# Substitutions in a minibinder against an AbiEii/AbiGii family protein

The target is a nucleotidyl transferase AbiEii/AbiGii toxin family protein from Eubacteriales.

Target sequence: MNNLVLKKVAKSLNDFNCMWAIGGSTLLNHYGLVEEPKDIDILVNPKDTENVKLAMNEIGKPLEVVNNSDKFKSDDFFRYDVDGTEVEFMVGFRIKCEDSLYEVIFDEESIVSTVLKDEVKINLMSLEDWFVIYHVLGDPKNRTHLISKYFEKNGVSYKNILIRNLNLQMPEYIKNEILKLISY

Starting binder sequence: NALSDEQIDFFVDALKKLASMKSKDRKKGLEEILKDFRKKGFDSDDIIKALTGYVERLNKKDAEEEEESN

Folding the sequences together gives this model.
């Protein structure tokens, strides 16, 4: 994983006062659950979309977006190349799943931790949010299993995140999975 | 809106109580649970919505099982 690029991106986003956090495989790699993620995945607050683009133009080049699947109903999705690493940005992240439209909440409570890498602050989403997101995505790479094993060993730290997810639109079987975790 | 450990324990206990009730009793049971929650000063919109939705889902499941048996 390209930690130098992640620090470079984080520094630029922080300098522009953007609300952002790592998600996806980038987050799972931070917890040691996934090796060698190809891309850096970042969620952004919609209010900061233009500032994020300004920050990213300072350090990389925008990439052409491939045609979206009907599955994704996000406010925005864009990509940058930074020193040969693809950085993906999700804004107002929304996923169609069966008859439901799941809307990822990304607010101050979504940023559950901040870590320092060489004095650069890196904001983290919760594994609790990504457990739900991967279920909604159909879990094509079996990521929910890895997150569940992490919770079995380390506990569930952010049950408040799971509880507010119960109030979002999703198939019932996913709510049942959330309820299992809350009961831990 | 971080929830305290006590609020989460209350929520988990409420889920168990509601699941053990019959469908006809869950509306009243939910009202009593929410009243007790308010007495403790544990107001939370997320908890109230989640418990309300849980009762609705449990009652729907029970109704479907009853129709299958008839």
């Amino acid at each position: 994983m390209n930690n130098l690029v992640l620090k470079k991106v984080a520094k630029s986003l922080n300098d522009f006062n953007c609300m952002w956090a790592i998600g996806g495989s980038t987050l799972l790699n931070h917890y040691g659950l996934v090796e060698e993620p190809k891309d850096i995945d970042i969620l952004v607050n919609p209010k900061d979309t233009e500032n994020v683009k300004l920050a990213m133009n300072e350090i990389g080049k925008p990439l052409e977006v491939v045609n979206n699947s009907d599955k994704f109903k996000s406010d925005d999705f864009f990509r940058y190349d930074v020193d040969g690493t693809e950085v993906e940005f999700m804004v107002g992240f929304r996923i169609k799943c069966e008859d439901s439209l799941y809307e990822v909440i990304f607010d101050e409570e979504s940023i559950v931790s901040t870590v320092l890498k060489d004095e650069v602050k890196i904001n983290l989403m919760s594994l609790e949010d990504w457990f739900v997101i991967y279920h909604v995505l159909g879990d094509p790479k079996n990521r929910t299993h890895l997150i569940s094993k992490y919770f079995e060993k380390n506990g569930v730290s952010y049950k408040n995140i799971l509880i507010r997810n119960l109030n979002l639109q999703m198939p019932e079987y996913i709510k049942n999975e959330i309820l299992k975790l809350i009961s831990y | 809106n971080a929830l305290s450990d006590e609020q989460i324990d209350f929520f988990v206990d409420a889920l168990k109580k509601l699941a053990s009730m019959k469908s006809k009793d869950r509306k009243k049971g939910l009202e009593e649970i929410l009243k007790d929650f308010r007495k403790k000063g544990f107001d939370s919109d997320d908890i109230i919505k989640a418990l309300t939705g849980y009762v609705e889902r449990l009652n729907k499941k029970d109704a479907e099982e009853e129709e299958e048996s008839n």

All structures and substitution effects described here are computed predictions, not measurements.

## Round 1: D46->Y + K49->H

Problem: In binder helix 3, D46 rests against target R164 and hydrogen-bonds through its backbone to target N167, which binder K49 also touches. Is D46->Y + K49->H predicted to weaken or strengthen association?

Solution: Weaken it. Y46 keeps the old contacts, but H49 only grazes N167. The rings may fit poorly, though neither is tested alone.

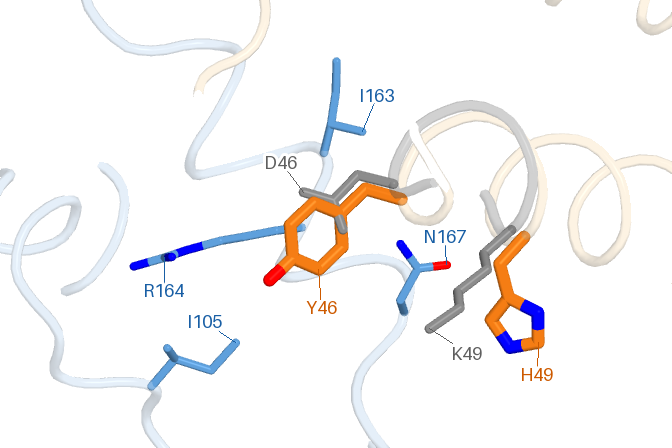
D46->Y + K49->H near target R164 and N167, with old side chains gray, new ones orange and target residues blue. The close-ups each come from a single predicted structure, whose polar contacts are dashed; a bond that most other predictions lack is treated as absent in the text.

## Round 2: N1->R + F11->H

Problem: The backbone of binder N1 hydrogen-bonds to target E109, while F11, in helix 1, lies against target I163 and I182. Would N1->R + F11->H be expected to beat the starting design?

Solution: Probably not; it falls far short, and no reliable bound arrangement emerges. Polar histidine plausibly suits this greasy patch poorly, although R1 may contribute.

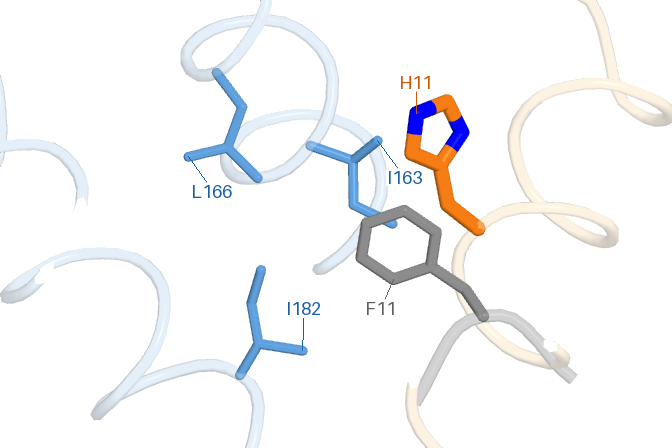
F11->H beside target I163, L166 and I182.

## Round 3: F11->L + I47->V

Problem: Binder F11 covers target I163 and I182, and I47, in helix 3, brushes I163. What happens to predicted affinity with F11->L + I47->V?

Solution: It falls sharply, and the binder's placement becomes uncertain. Both side chains shrink but stay nonpolar, suggesting that size and shape matter too.

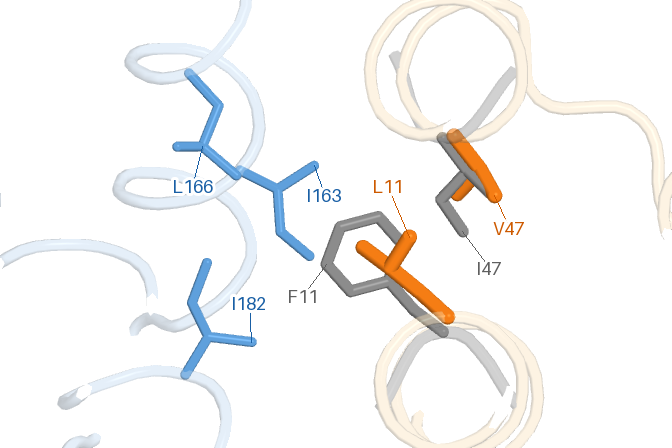
F11->L + I47->V beside target I163, L166 and I182.

## Round 4: A2->R + V12->I

Problem: A2, in the binder's opening loop, grazes target E109, and V12, in helix 1, hardly reaches target I182. Is modelled binding stronger or weaker with A2->R + V12->I?

Solution: Stronger, and both substitutions carry forward. R2 meets target Y158, and I12 settles against I182. Extra reach at either position may explain the gain.

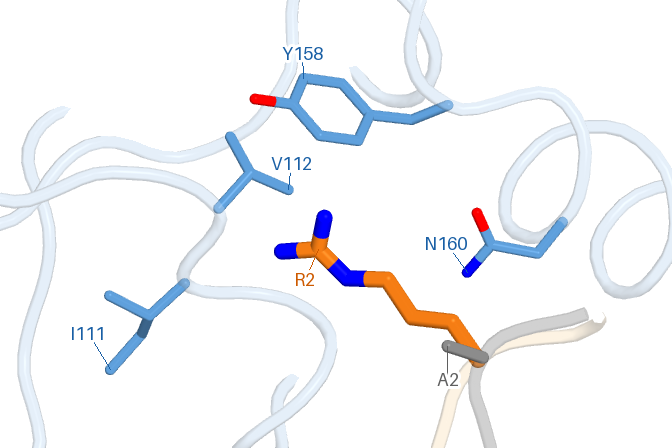
A2->R near target Y158 and N160.

## Round 5: L3->T + A50->L

Problem: Binder loop residue L3 touches target N160 and I163. A50, in helix 3, sits against target L166, its backbone hydrogen-bonded to target N167. True or false: L3->T + A50->L boosts predicted affinity?

Solution: False; it drops steeply. T3 makes little contact, while L50 touches I163, L166 and N167 without the hydrogen bond. Binder R2, F11 and L15 each lose a contact, though others form. Threonine may cover too little, or leucine may crowd the interface.

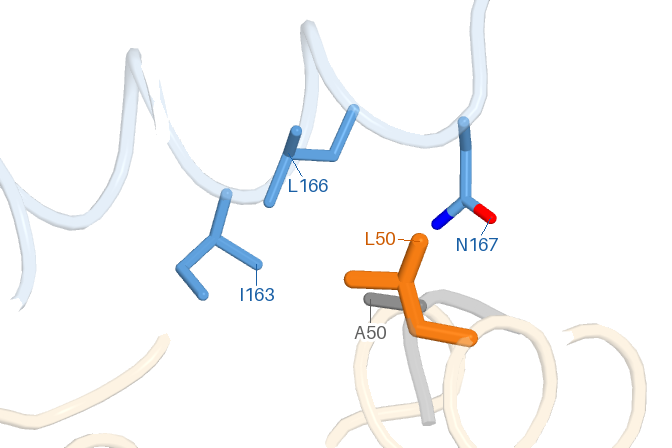
A50->L beside target I163, L166 and N167.

## Round 6: F11->I + L15->V

Problem: Along binder helix 1, F11 contacts target I163 and I182, and L15 contacts target L179. Is F11->I + L15->V expected to make the binder stickier?

Solution: No, likely far less sticky. The binder shifts, with I11 keeping only I163 and V15 moving to target I182 and S183. The smaller, beta-branched side chains probably cannot fill the original space.

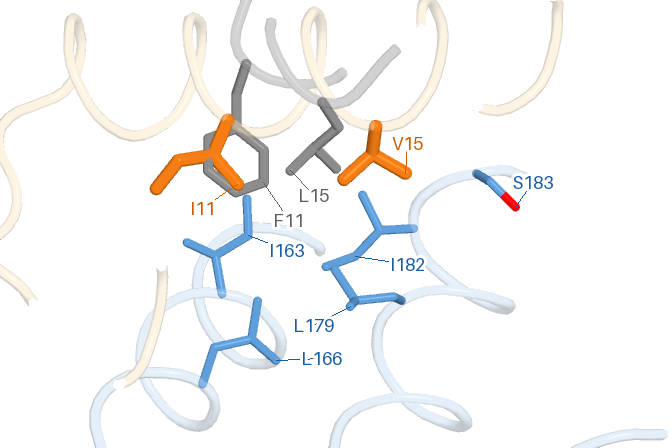
F11->I + L15->V near target I163, L179, I182 and S183.

## Round 7: F42->Y + E66->D

Problem: Binder F42, in a loop, and E66, in helix 3, have no lasting target contact. Does F42->Y + E66->D weaken or strengthen modelled association?

Solution: Neither, so the pair is dropped. Binder F11 picks up target L166, but neither new residue engages the target, which probably explains the tie.

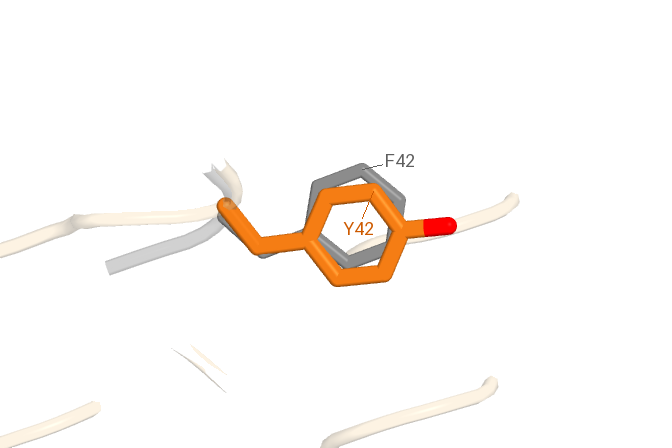
F42->Y, with no target residue close enough to draw.

## Round 8: K49->G

Problem: K49, in binder helix 3, leans on target N167. Would K49->G be predicted to beat the best design so far?

Solution: Most likely, yes, and it carries forward. G49 scarcely touches N167, so the contacts do not explain the gain. Removing a long, positive side chain might ease the helix's approach.

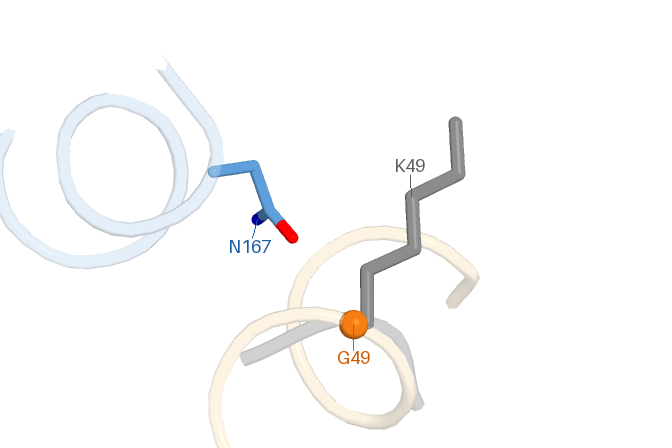
K49->G beside target N167.

## Round 9: D46->L + A50->S

Problem: Binder D46 and A50 touch target R164 and L166 respectively, and both backbones hydrogen-bond to target N167. What happens to computed affinity with D46->L + A50->S?

Solution: It falls a long way. Yet L46 adds packing against N167, and S50 adds hydrogen bonds to N167 and the backbone of target I163. Binder L3 loses target N160. Burying a hydroxyl, or putting leucine among polar neighbours, may cost more than the new bonds repay.

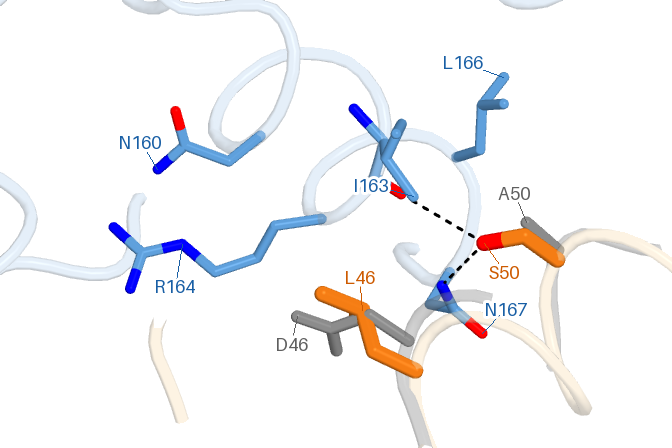
D46->L + A50->S near target I163, R164, L166 and N167.

## Round 10: R2->K + D45->G

Problem: Binder R2 rests on target Y158, and D45, in helix 3, skims target N167. Is predicted binding stronger or weaker with R2->K + D45->G?

Solution: About equal, so neither is kept. K2 touches target N160 instead, and G45 still skims N167. One long, positive side chain may stand in for another.

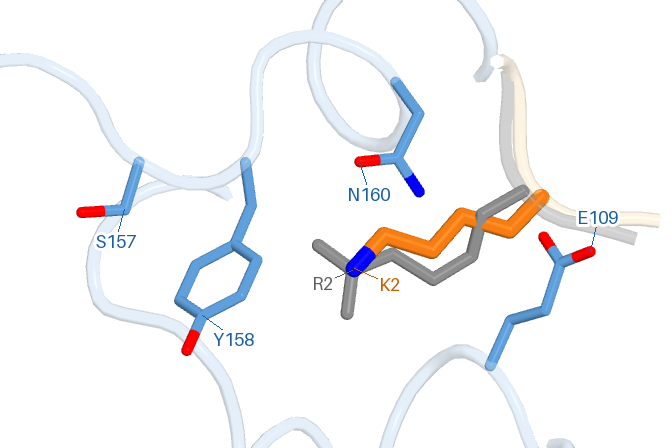
R2->K near target E109, Y158 and N160.

## Round 11: I47->V + R57->M

Problem: Binder I47 brushes target I163. R57, also in helix 3, lies against target E172 and K175, forming a salt bridge with the first but sharing the second's charge. True or false: I47->V + R57->M raises predicted affinity?

Solution: True, and both carry forward. V47 still brushes I163, and M57 keeps both packing contacts without a charge. Relief from repulsion may outweigh the lost salt bridge, though valine's share is unknown.

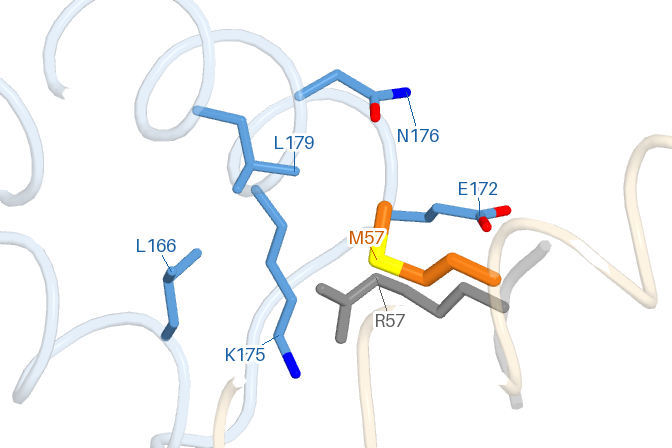
R57->M near target E172 and K175.

## Round 12: K39->S + E67->A

Problem: Binder K39, in helix 2, and E67, in helix 3, make no consistent target contact. Is K39->S + E67->A predicted to make the binder stickier?

Solution: No, likely unchanged, and neither is kept. Both replacements also stay off the target, so these charges seem to matter little.

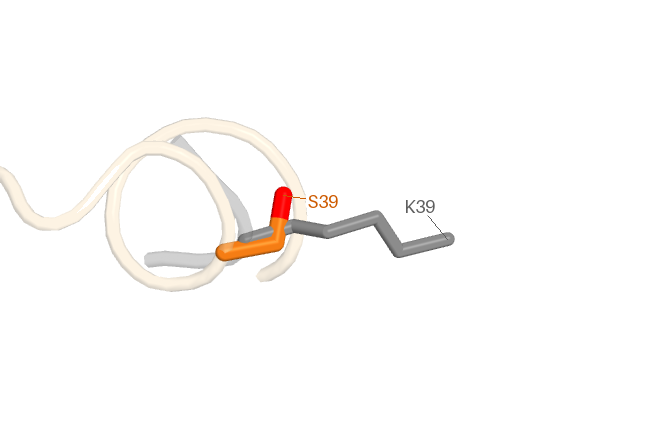
K39->S, with no target residue within drawing range.

## Round 13: I8->F + I12->L

Problem: In binder helix 1, I8 meets target K159 and I12 meets target I182. Does I8->F + I12->L weaken or strengthen computed association?

Solution: It weakens it greatly. F8 keeps K159 and joins L12 against I182. The opening loop gains hydrogen bonds, but binder L3 loses target I163 and binder F11 loses target L166. Crowding around I182 may unsettle the neighbouring packing.

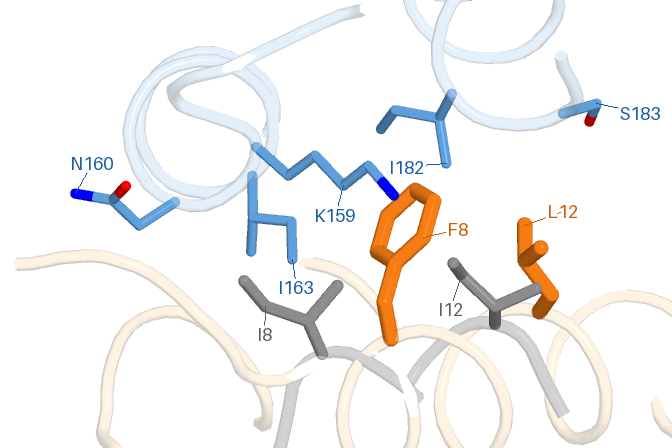
I8->F + I12->L near target K159 and I182.

## Round 14: K39->S + D46->N

Problem: Binder K39 lies off the interface, while D46 touches target R164 and hydrogen-bonds to target N167. Would K39->S + D46->N be expected to beat the best design so far?

Solution: Probably not; they come out even, and the pair is dropped. S39 stays clear and N46 preserves both contacts, presumably because it is similar in size and the hydrogen bond uses its backbone.

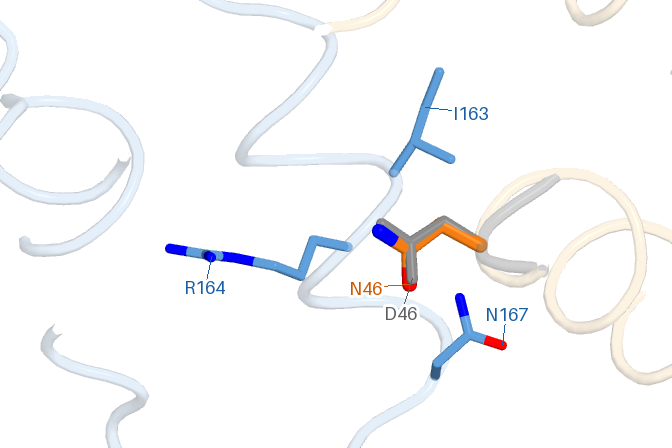
D46->N beside target I163, R164 and N167.

## Round 15: D46->N + E67->A

Problem: Binder D46 engages target R164 and N167, whereas binder E67 has no regular target partner. What happens to modelled affinity with D46->N + E67->A?

Solution: It holds steady, and neither is adopted. The contacts are unchanged, again suggesting that position 46 needs no negative charge.

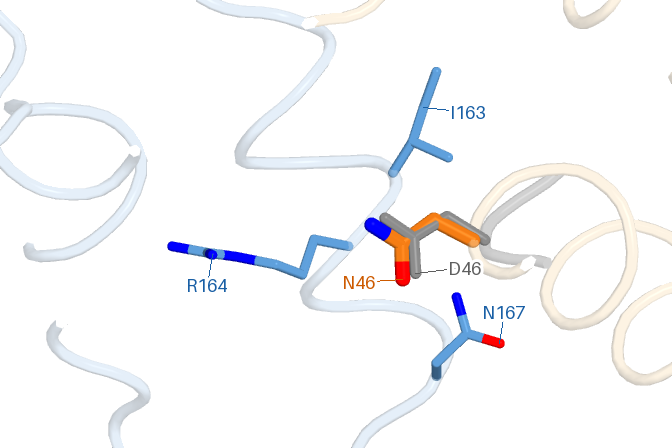
D46->N with target R164 and N167 nearby.

## Round 16: K61->R + E67->A

Problem: K61 and E67, in binder helix 3, lack stable target contacts. Is predicted binding stronger or weaker with K61->R + E67->A?

Solution: Neither, so both are set aside. R61 gains a salt bridge to target E172 and a hydrogen bond to target N176, while A67 stays clear. Binder M57 loses target K175, which could offset some benefit.

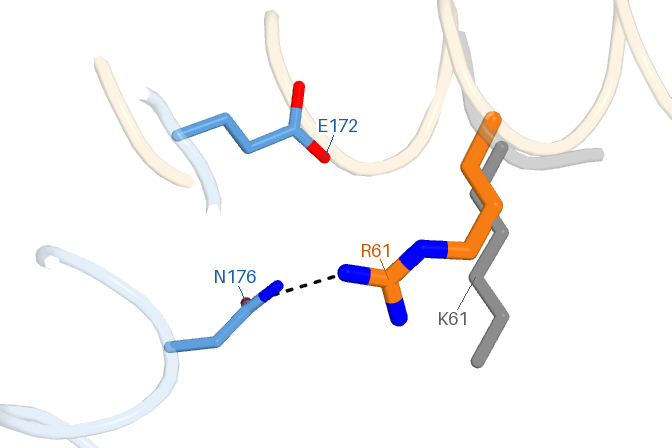
K61->R beside target E172 and N176.

## Round 17: D46->N + K61->R

Problem: Binder D46 contacts target R164 and N167, while binder K61 has no firm target partner. True or false: D46->N + K61->R boosts computed affinity?

Solution: False; it stays level, and neither is kept. N46 retains its contacts, and R61 again bonds to target E172 and N176. Such polar bonds may do little more than replace bonds to water.

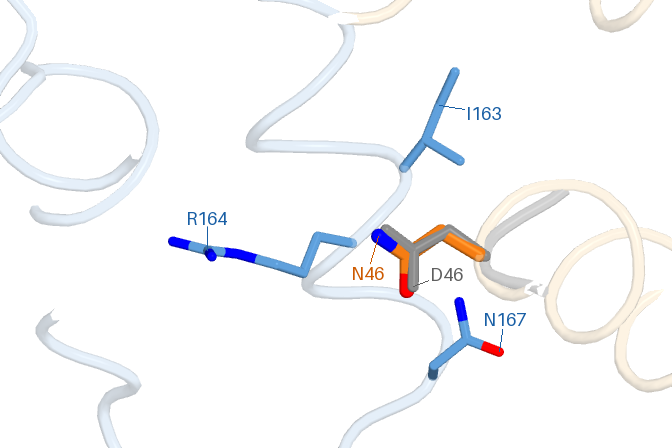
D46->N near target I163, R164 and N167.

## Round 18: K61->R

Problem: Binder K61 has no persistent hold on the target. Is K61->R alone expected to make the binder stickier?

Solution: No, likely unchanged, so K61 stays. R61 bonds to target E172 and N176, and binder M57 loses target K175. Even in isolation, the added bonds bring no evident net benefit.

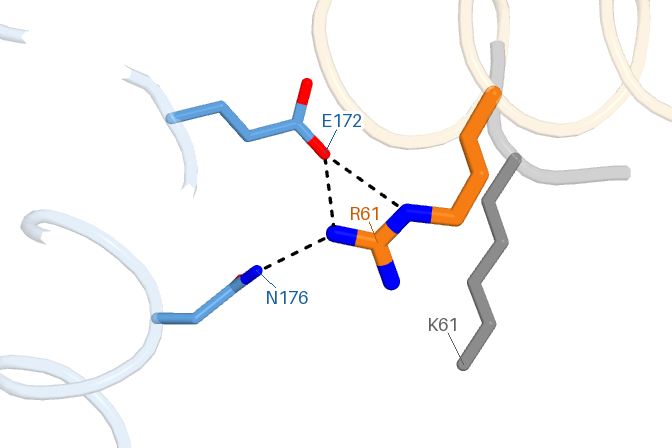
K61->R with target E172 and N176.

## What the predictions favor

The best design overall carries A2->R + V12->I + I47->V + K49->G + R57->M. It is predicted to bind far better than the start, with a confidently modelled interface.

Final sequence: NRLSDEQIDFFIDALKKLASMKSKDRKKGLEEILKDFRKKGFDSDDVIGALTGYVEMLNKKDAEEEEESN

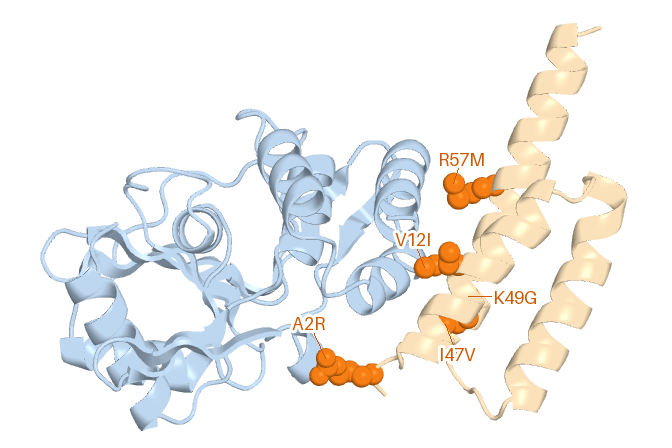
The final complex, with the target pale blue, the binder pale orange and side chains that differ from the start as orange spheres.

The predictions favor closely fitted nonpolar side chains over target I163, L166, L179 and I182, supplied by binder L3, F11, I12, L15, A50 and Y54, with binder I8 against target K159. Every pair that replaces F11 or A50 fares far worse, so an aromatic ring at 11 and a small nonpolar residue at 50 look safest. Shrinking L3 or L15 and enlarging I8 also look risky, although all this evidence comes from paired substitutions.

Around that core, the favored binder has a long, positive residue at 2, glycine at 49, valine at 47, and uncharged methionine at 57 against target E172 and K175. Binder K60 supplies a salt bridge to E172. Position 46, whose backbone bonds to target N167, accepts aspartate or asparagine, while pairs placing tyrosine or leucine there lose ground.

The substitutions tried away from the interface offer no predicted gain, and extra polar bonds do not appear worth disturbing the nonpolar fit.